The target is a PAAR motif-containing protein: MVRRYDIFKGDKTTEDGTVTGGDPLDRIGDQEQAYEGDDVWCPKCQSVGHIVCDGPRRSMKGPDGREGALSDDLCVCKCEPSPRLIPSQYTSYVDA

The starting nanobody, numbered sequentially along its chain, is: EVQLVESGGGLVQPGGSLRLSCAASGFTFSDRPMYWVRQAPGKGLEWVSEIRGRGGYTKYADSVEGRFTISRDNAKNTLYLQMNSLRPEDTAVYYCAKEDGFSGGPNVELLSRGQGTLVTVSS

A model of the two together, with the target as the first chain:
């Protein structure tokens, strides 16, 4: 079992990137849930990447079929290796 | 002004099924996560399930996963819990709940809840 935290718009990456995509109709408080394929700005390589799911998870898809983003998912951009997503909170999670 | 009204509880045999409903009013229902929590006799509150505002992103406590299904109808401002394969240990007052601040997963103390509906699972 590994605990993985929900990723929201505004969350950071290991290269100081920022998740810029999110779903304004899928919120906890003011935090918009991010999903696989959502945009991430990466300042290290100066490119817009996208979220790619990686690692153990329980599948939790939004209504449009995209998988919910979790801590340590990938930001696929021009960086090699791809940066990882960092959660901004530790109360909304799944154990996978 | 916020109101959460649970219904559908009752007495059921082990292995049986019940469907709980929760009518919500006084807030914007459709973009908020909703929760079921329960309190067994002599026990504290236990988080049961979560569903996000658009209805596809659901979470369950290990004790109920595979047996319970959370759903919502945003057009009717109604939350549901379908409970199958009920066991005596599912006996509890079930509460519909909304966040009362930022809360996700098992932190039930940050949730506002309704009055509850009693489910008794007994032979």
């Amino acid at each position: 079992m590994v605990r993985r935290y929900d990723i929201f718009k505004g969350d950071k990456t290991t290269e100081d990137g920022t998740v810029t995509g999110g779903d304004p109709l899928d919120r906890i408080g003011d935090q918009e849930q991010a999903y696989e394929g959502d945009d991430v700005w990466c300042p290290k390589c100066q490119s817009v990447g996208h979220i790619v799911c990686d690692g153990p998870r329980r599948s939790m898809k939004g209504p449009d079929g995209r998988e919910g983003a979790l801590s340590d998912d990938l930001c696929v951009c021009k960086c090699e290796p791809s940066p990882r997503l960092i959660p901004s909170q530790y109360t909304s999670y799944v154990d996978a | 002004e916020v109101q959460l009204v649970e219904s559908g509880g009752g007495l059921v045999q082990p292995g049986g099924s019940l469907r709980l409903s929760c009518a919500a009013s006084g807030f914007t229902f459709s973009d908020r996560p909703m929760y079921w929590v329960r309190q067994a006799p002599g026990k504290g509150l236990e988080w049961v399930s979560e569903i996000r505002g658009r209805g596809g992103y659901t979470k369950y406590a290990d004790s109920v996963e595979g047996r319970f299904t959370i759903s919502r109808d945003n057009a009717k401002n109604t939350l549901y819990l379908q409970m199958n394969s009920l066991r005596p240990e599912d006996t509890a007052v079930y509460y519909c709940a909304k966040e009362d601040g930022f809360s996700g997963g098992p932190n039930v103390e940050l949730l506002s809840r309704g009055q509850g509906t009693l489910v008794t699972v007994s032979s």

All structures and outcomes described here are computed predictions, and none comes from an experiment.

What happens when the binder's CDR1 takes the mutation D31Y? The calculation strongly disfavors it. D31 forms a salt bridge with target R27 and rests against target L25, whereas the tyrosine design has no reliable placement on the target. Losing the charge or adding a bulky ring could be responsible. The starting nanobody remains the best design so far.

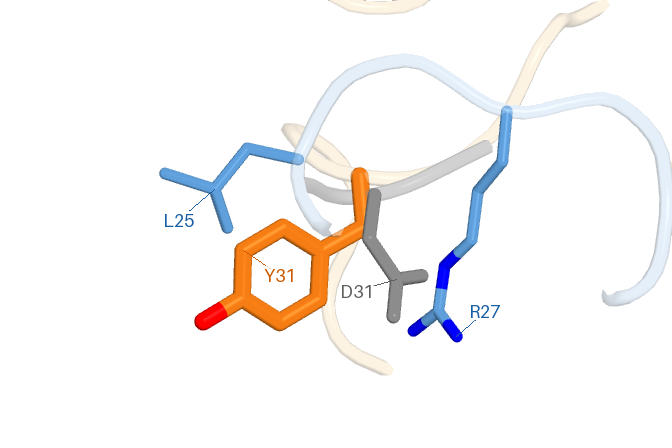
D31Y is shown beside target L25 and R27, with the old side chain in gray, the new one in orange and the target's residues in blue. These views use one predicted model apiece and draw its polar contacts as dashes; the text goes by what most predictions agree on, which may be fewer bonds.

Can histidine stand in for arginine in CDR2, as R52H? This mutation is predicted to be very damaging. R52 forms salt bridges with target D6 and D26, hydrogen-bonds to target Q33 and S92, and lies against target I28. With histidine the binding pose becomes uncertain, probably because a short, mostly neutral side chain cannot span this acidic, polar patch.

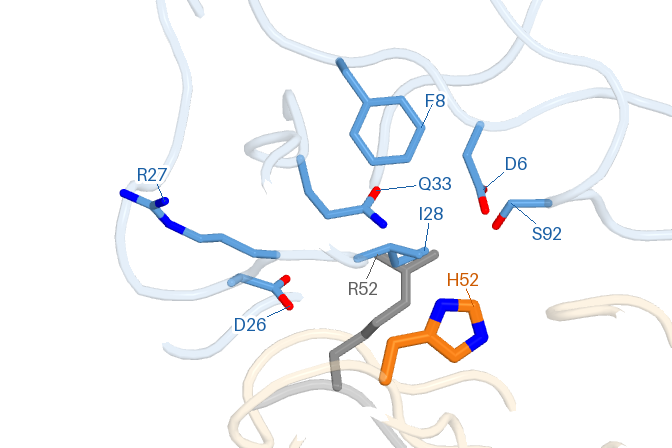
R52H is shown with target residues including D6, D26, I28, Q33 and S92.

How does the binder fare with R54N in CDR2 and G104L in CDR3? The pair is heavily disfavored. R54 pairs with target D23 and leans on target L25 and P63, while G104 only grazes target T91. No dependable complex emerges for the new design. The missing positive charge is a plausible cause, but the two effects cannot be separated.

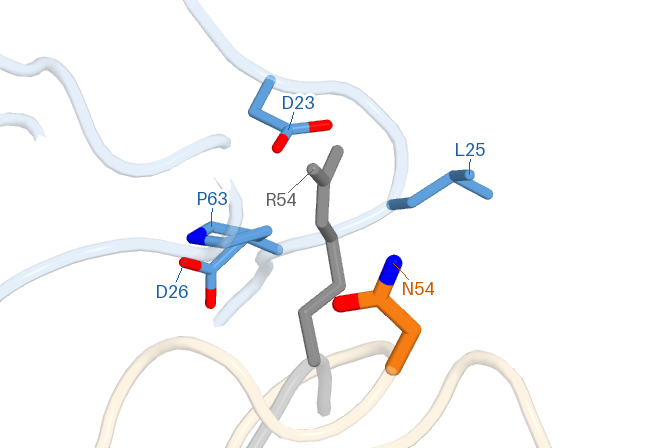
R54N appears with target D23, L25, D26 and P63.

What about S30Y in CDR1 together with G56D in CDR2? These are predicted to be highly damaging. Originally S30 brushes target L25 and G56 brushes target K61 and P63. The new contacts cannot be assigned with confidence, though either larger side chain might crowd the target.

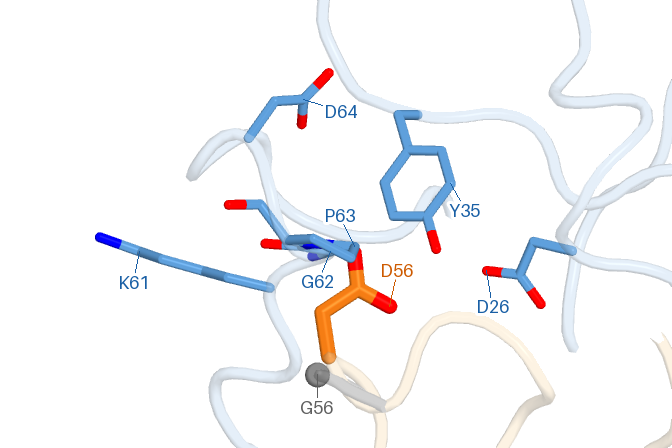
G56D is overlaid on the earlier design's pose, near target K61, G62, P63 and D64.

Suppose CDR2 becomes more hydrophobic through G56I and K59F: what follows? The design is strongly disfavored. K59 makes a salt bridge with target D6, hydrogen-bonds to target S92 and the backbone of target Y93, and sits against target M60 and V94. Phenylalanine cannot supply lysine's polar interactions, and isoleucine may not fit where glycine did. Either could explain why the pose is unresolved.

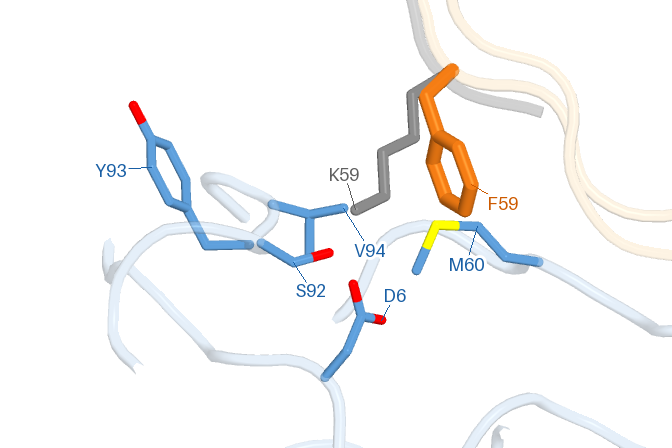
K59F is superimposed on the earlier design's pose, with target D6, M60, S92, Y93 and V94.

What is the effect of combining Y57W in CDR2 with F102S in CDR3? The combination is predicted to be damaging. Y57 hydrogen-bonds to target D6 and contacts target Q33 and M60, while tryptophan retains only M60. Serine gives up the packing of F102 against target F8, I28, Q31 and Q89, and binder E99 loses its hydrogen bond to the backbone of target G29. Both sites lose contacts, so neither can take the blame alone.

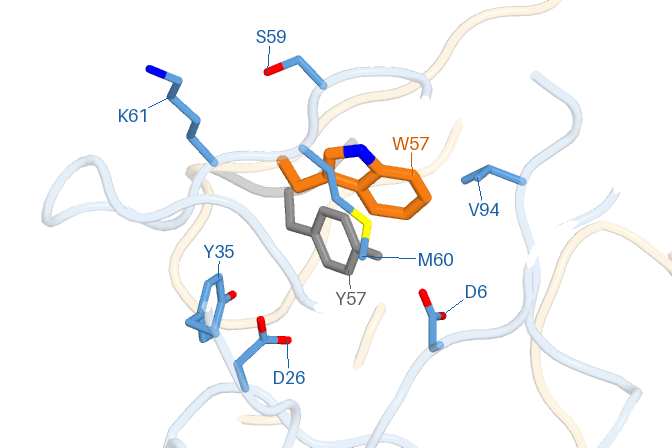
A close-up of Y57W includes target D6, Y35, M60 and K61.

Does adding a hydroxyl in CDR3, with F102Y, make a difference? It does, and the calculation disfavors it. The phenylalanine lies in a partly hydrophobic patch around target F8 and I28, and the tyrosine design has no trustworthy pose. A hydroxyl may be awkward to accommodate there, although the contacts do not establish this.

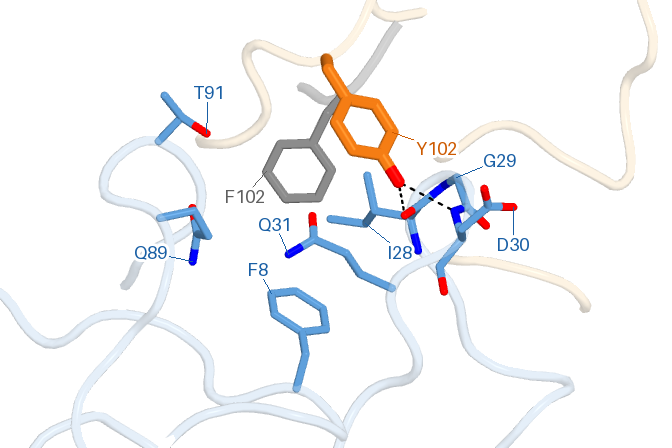
F102Y is drawn with target residues including F8, I28, Q31 and Q89.

What does G53H do in CDR2? Its predicted effect is severely damaging. G53 lies just within reach of target L25 and D26, and with histidine the binder's position is unclear. Glycine may be needed for its small size or for the backbone shape it allows between binder R52 and R54.

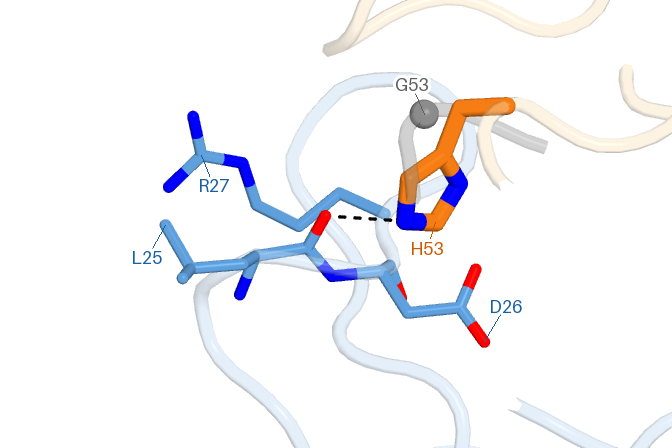
G53H is shown next to target L25, D26 and R27.

How is K59V, a lone mutation in CDR2, received? It is disfavored by a wide margin. Valine has neither the charge to pair with target D6 nor a side-chain donor for target S92 and Y93, and no convincing pose appears. This suggests that the lysine matters in its own right.

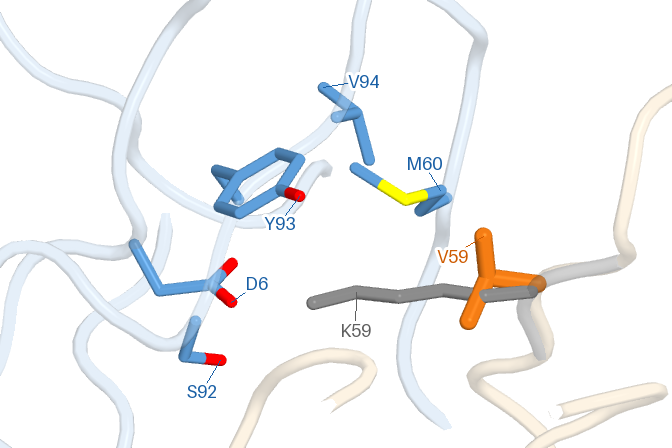
K59V is overlaid on the earlier design's pose, among target D6, M60, S92, Y93 and V94.

And if the CDR2 tyrosine becomes leucine, in Y57L? This is predicted to be advantageous, and it becomes the best design so far. Leucine gives up the hydrogen bond to target D6 but keeps contact with target Q33 and M60, adds target Y35, and makes a backbone-to-backbone hydrogen bond with target K61. A side chain smaller than tyrosine or tryptophan may let the two backbones approach. That apparently outweighs the packing lost between binder P33 and target I28, and between binder R54 and target D23 and P63.

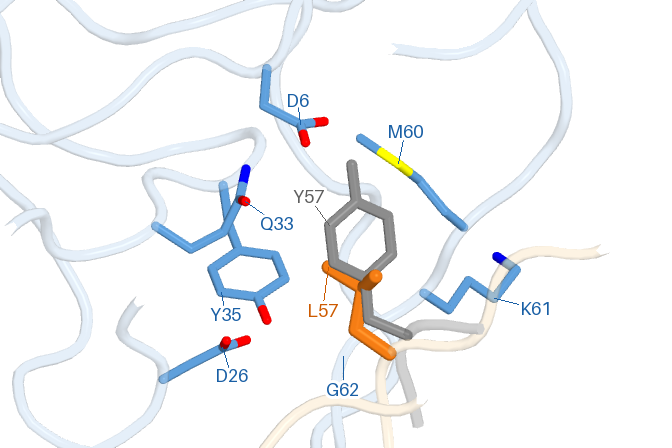
A close-up of Y57L includes target D6, Q33, Y35, M60 and K61.

With Y57L carried forward, what comes of E50V in CDR2? The calculation strongly disfavors it. E50 only skims target I28, valine makes no lasting contact, and binder F102 gains packing against that same isoleucine. These contacts do not explain so large a setback.

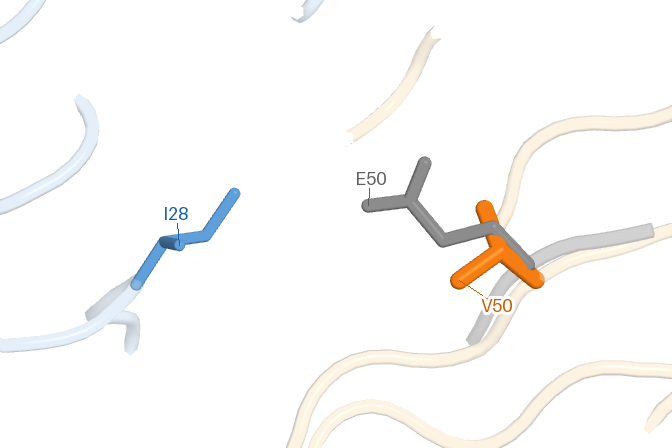
E50V appears with target I28.

Could leucine serve at another CDR2 position, as R52L? The mutation is predicted to be very damaging. In the best design so far, R52 still bridges target D6 and D26 and hydrogen-bonds to target Q33. Leucine offers only hydrophobic surface, which probably accounts for the lack of a settled pose.

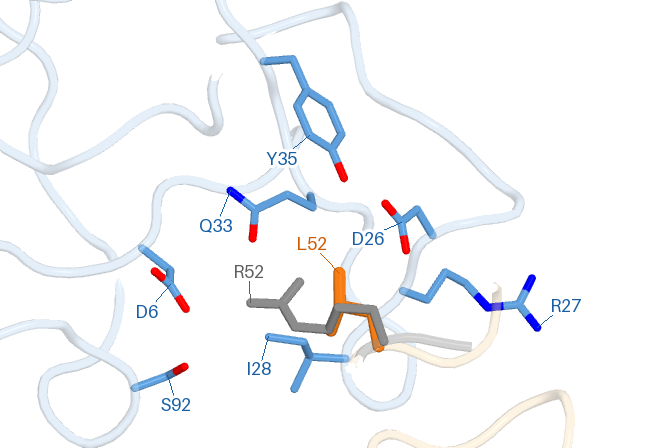
R52L is shown with target residues including D6, D26, I28 and Q33.

What if R52K keeps the positive charge while G56H adds a ring nearby in CDR2? This design is heavily disfavored. It has no reliable pose to compare with the arginine's polar network or the glycine's light touch on target K61, G62 and P63. Lysine lacks arginine's broad, flat array of hydrogen-bond donors, but the histidine could equally be at fault.

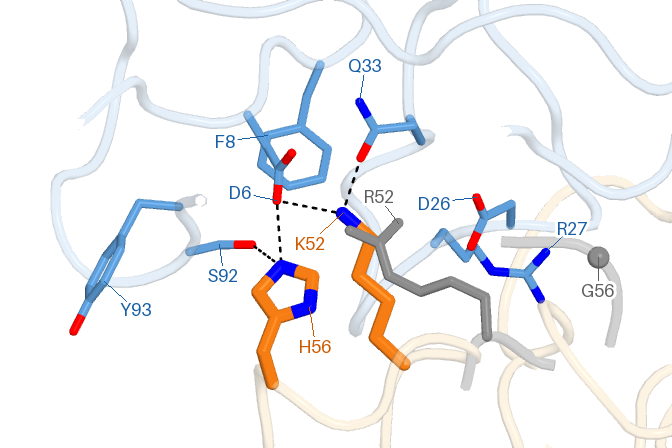
A close-up of R52K and G56H includes target D6, D26, Q33 and S92.

How does F102I in CDR3 compare with the best design so far? It is predicted to be tolerated, with essentially no change, and is not kept. With L57 in place, F102 only grazes target T91, so little seems to be lost when isoleucine makes no persistent contact.

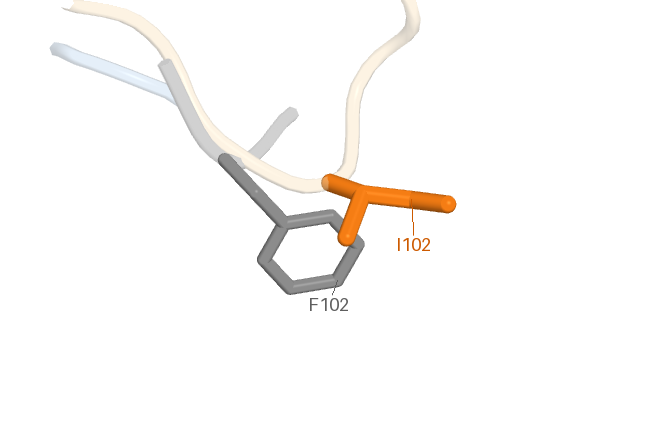
F102I is shown with no target residue close enough to be drawn.

Would a small polar residue there, F102S, behave differently? No, the calculation is about neutral on this too, and phenylalanine stays. Serine makes no steady contact in place of the faint one with target T91. The ring appears dispensable alongside L57, which need not be true of the starting design, where it is more closely packed.

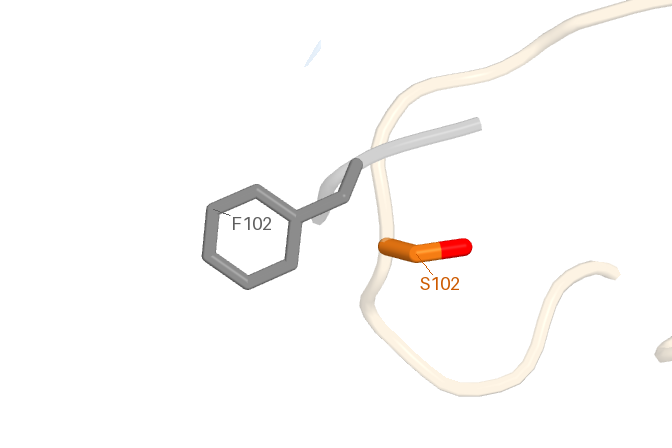
F102S appears without target residues, as none lies near enough to include.

What does reversing a CDR2 charge with R54D bring? The reversal is predicted to be highly damaging. In the best design so far, R54 simply lies against target L25, and the aspartate design cannot be placed with confidence. Aspartate loses the long packing surface and may also be repelled by target D23, the arginine's partner in the starting design.

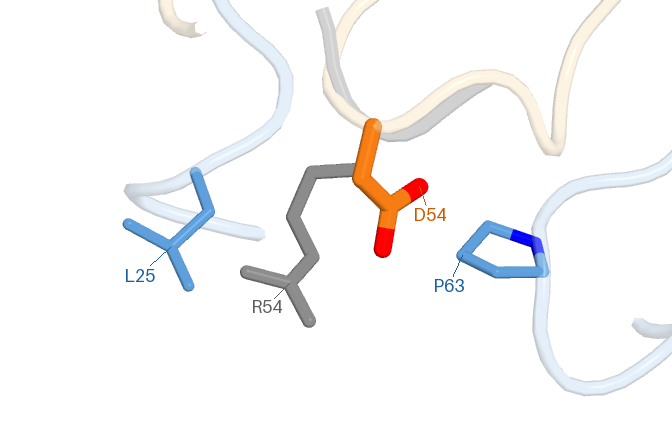
R54D is superimposed on the earlier design's pose, beside target L25 and P63.

Can the arginine move within CDR2, through R52P and L57R? The calculation strongly disfavors this arrangement. It removes the side chain that pairs with target D6 and D26, along with the leucine that meets target Q33, Y35 and M60, and leaves the pose undefined. Proline may also distort the backbone, but each mutation's share is unknown.

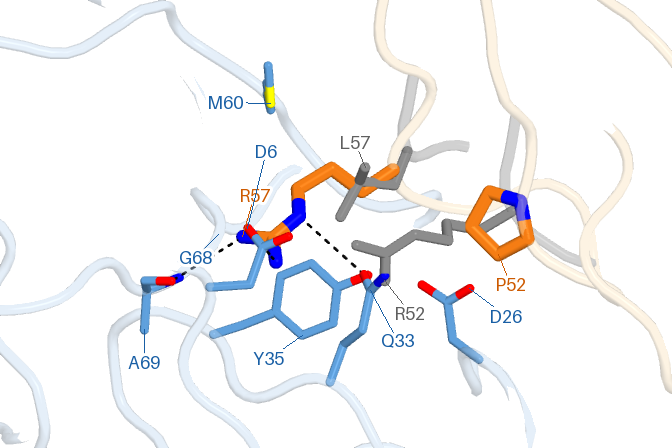
L57R and R52P are drawn with target residues including D6, D26, Q33, Y35 and M60.

What happens with two small hydroxyl-bearing residues, D31T in CDR1 and G56S in CDR2? The pair is strongly favored, and both are kept. T31 lightly touches target L25 and R27, much as D31 only brushes R27 in the best design so far. Where glycine made glancing contact, S56 hydrogen-bonds to the backbone of target K61 and G62 and nestles against target G62 and P63. Binder R54 also regains its packing with target D23 and P63. The contacts point toward the serine, but neither mutation is tested alone.

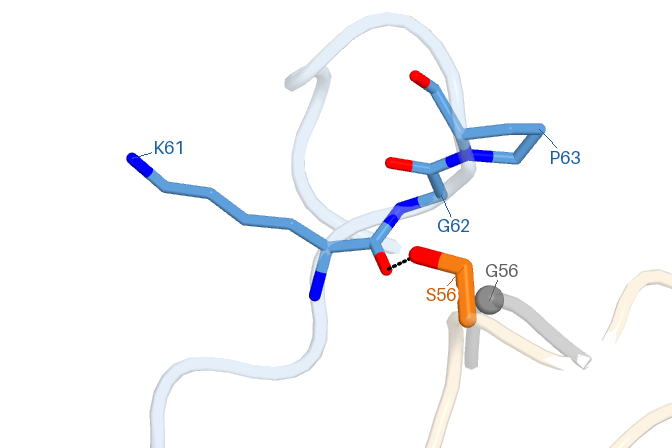
G56S is shown beside target K61, G62 and P63.

The best design overall carries D31T, G56S and Y57L, and the calculation favors it by a large margin over the start: EVQLVESGGGLVQPGGSLRLSCAASGFTFSTRPMYWVRQAPGKGLEWVSEIRGRGSLTKYADSVEGRFTISRDNAKNTLYLQMNSLRPEDTAVYYCAKEDGFSGGPNVELLSRGQGTLVTVSS

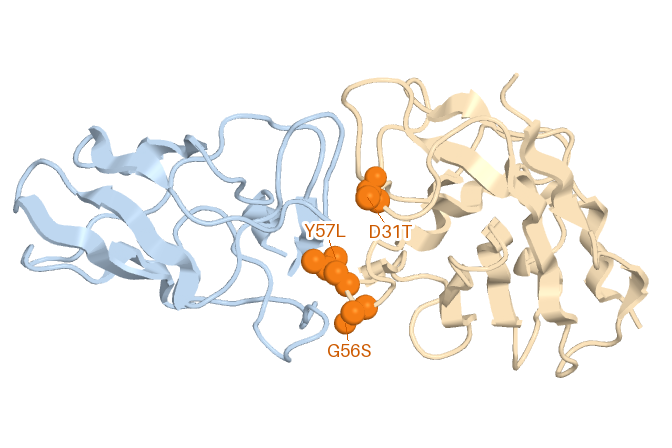
The whole final complex is shown with the target in pale blue, the binder in pale orange and the side chains that differ from the start as orange spheres.

The predictions favor a binder that meets this target mainly through CDR2, with long, positive side chains facing its aspartates. Binder R52 pairs with target D6 and D26, R54 with target D23, and K59 with target D6. Between them, the favored design has a small hydrogen-bonding residue at 56, adopted together with T31, and a compact hydrophobic one at 57, both engaging the target backbone around K61. Support comes from the acidic framework residues D62 and E65, which pair with target R58, and from binder P33 and P106, which rest on target I28 and Y93 respectively.

The predictions argue against replacing R52, R54 or K59, putting histidine at 53 or putting valine at 50. Residues larger than serine at 56 appear only in disfavored designs, though always with another mutation. Once L57 is present, position 102 accepts isoleucine or serine, with no predicted gain.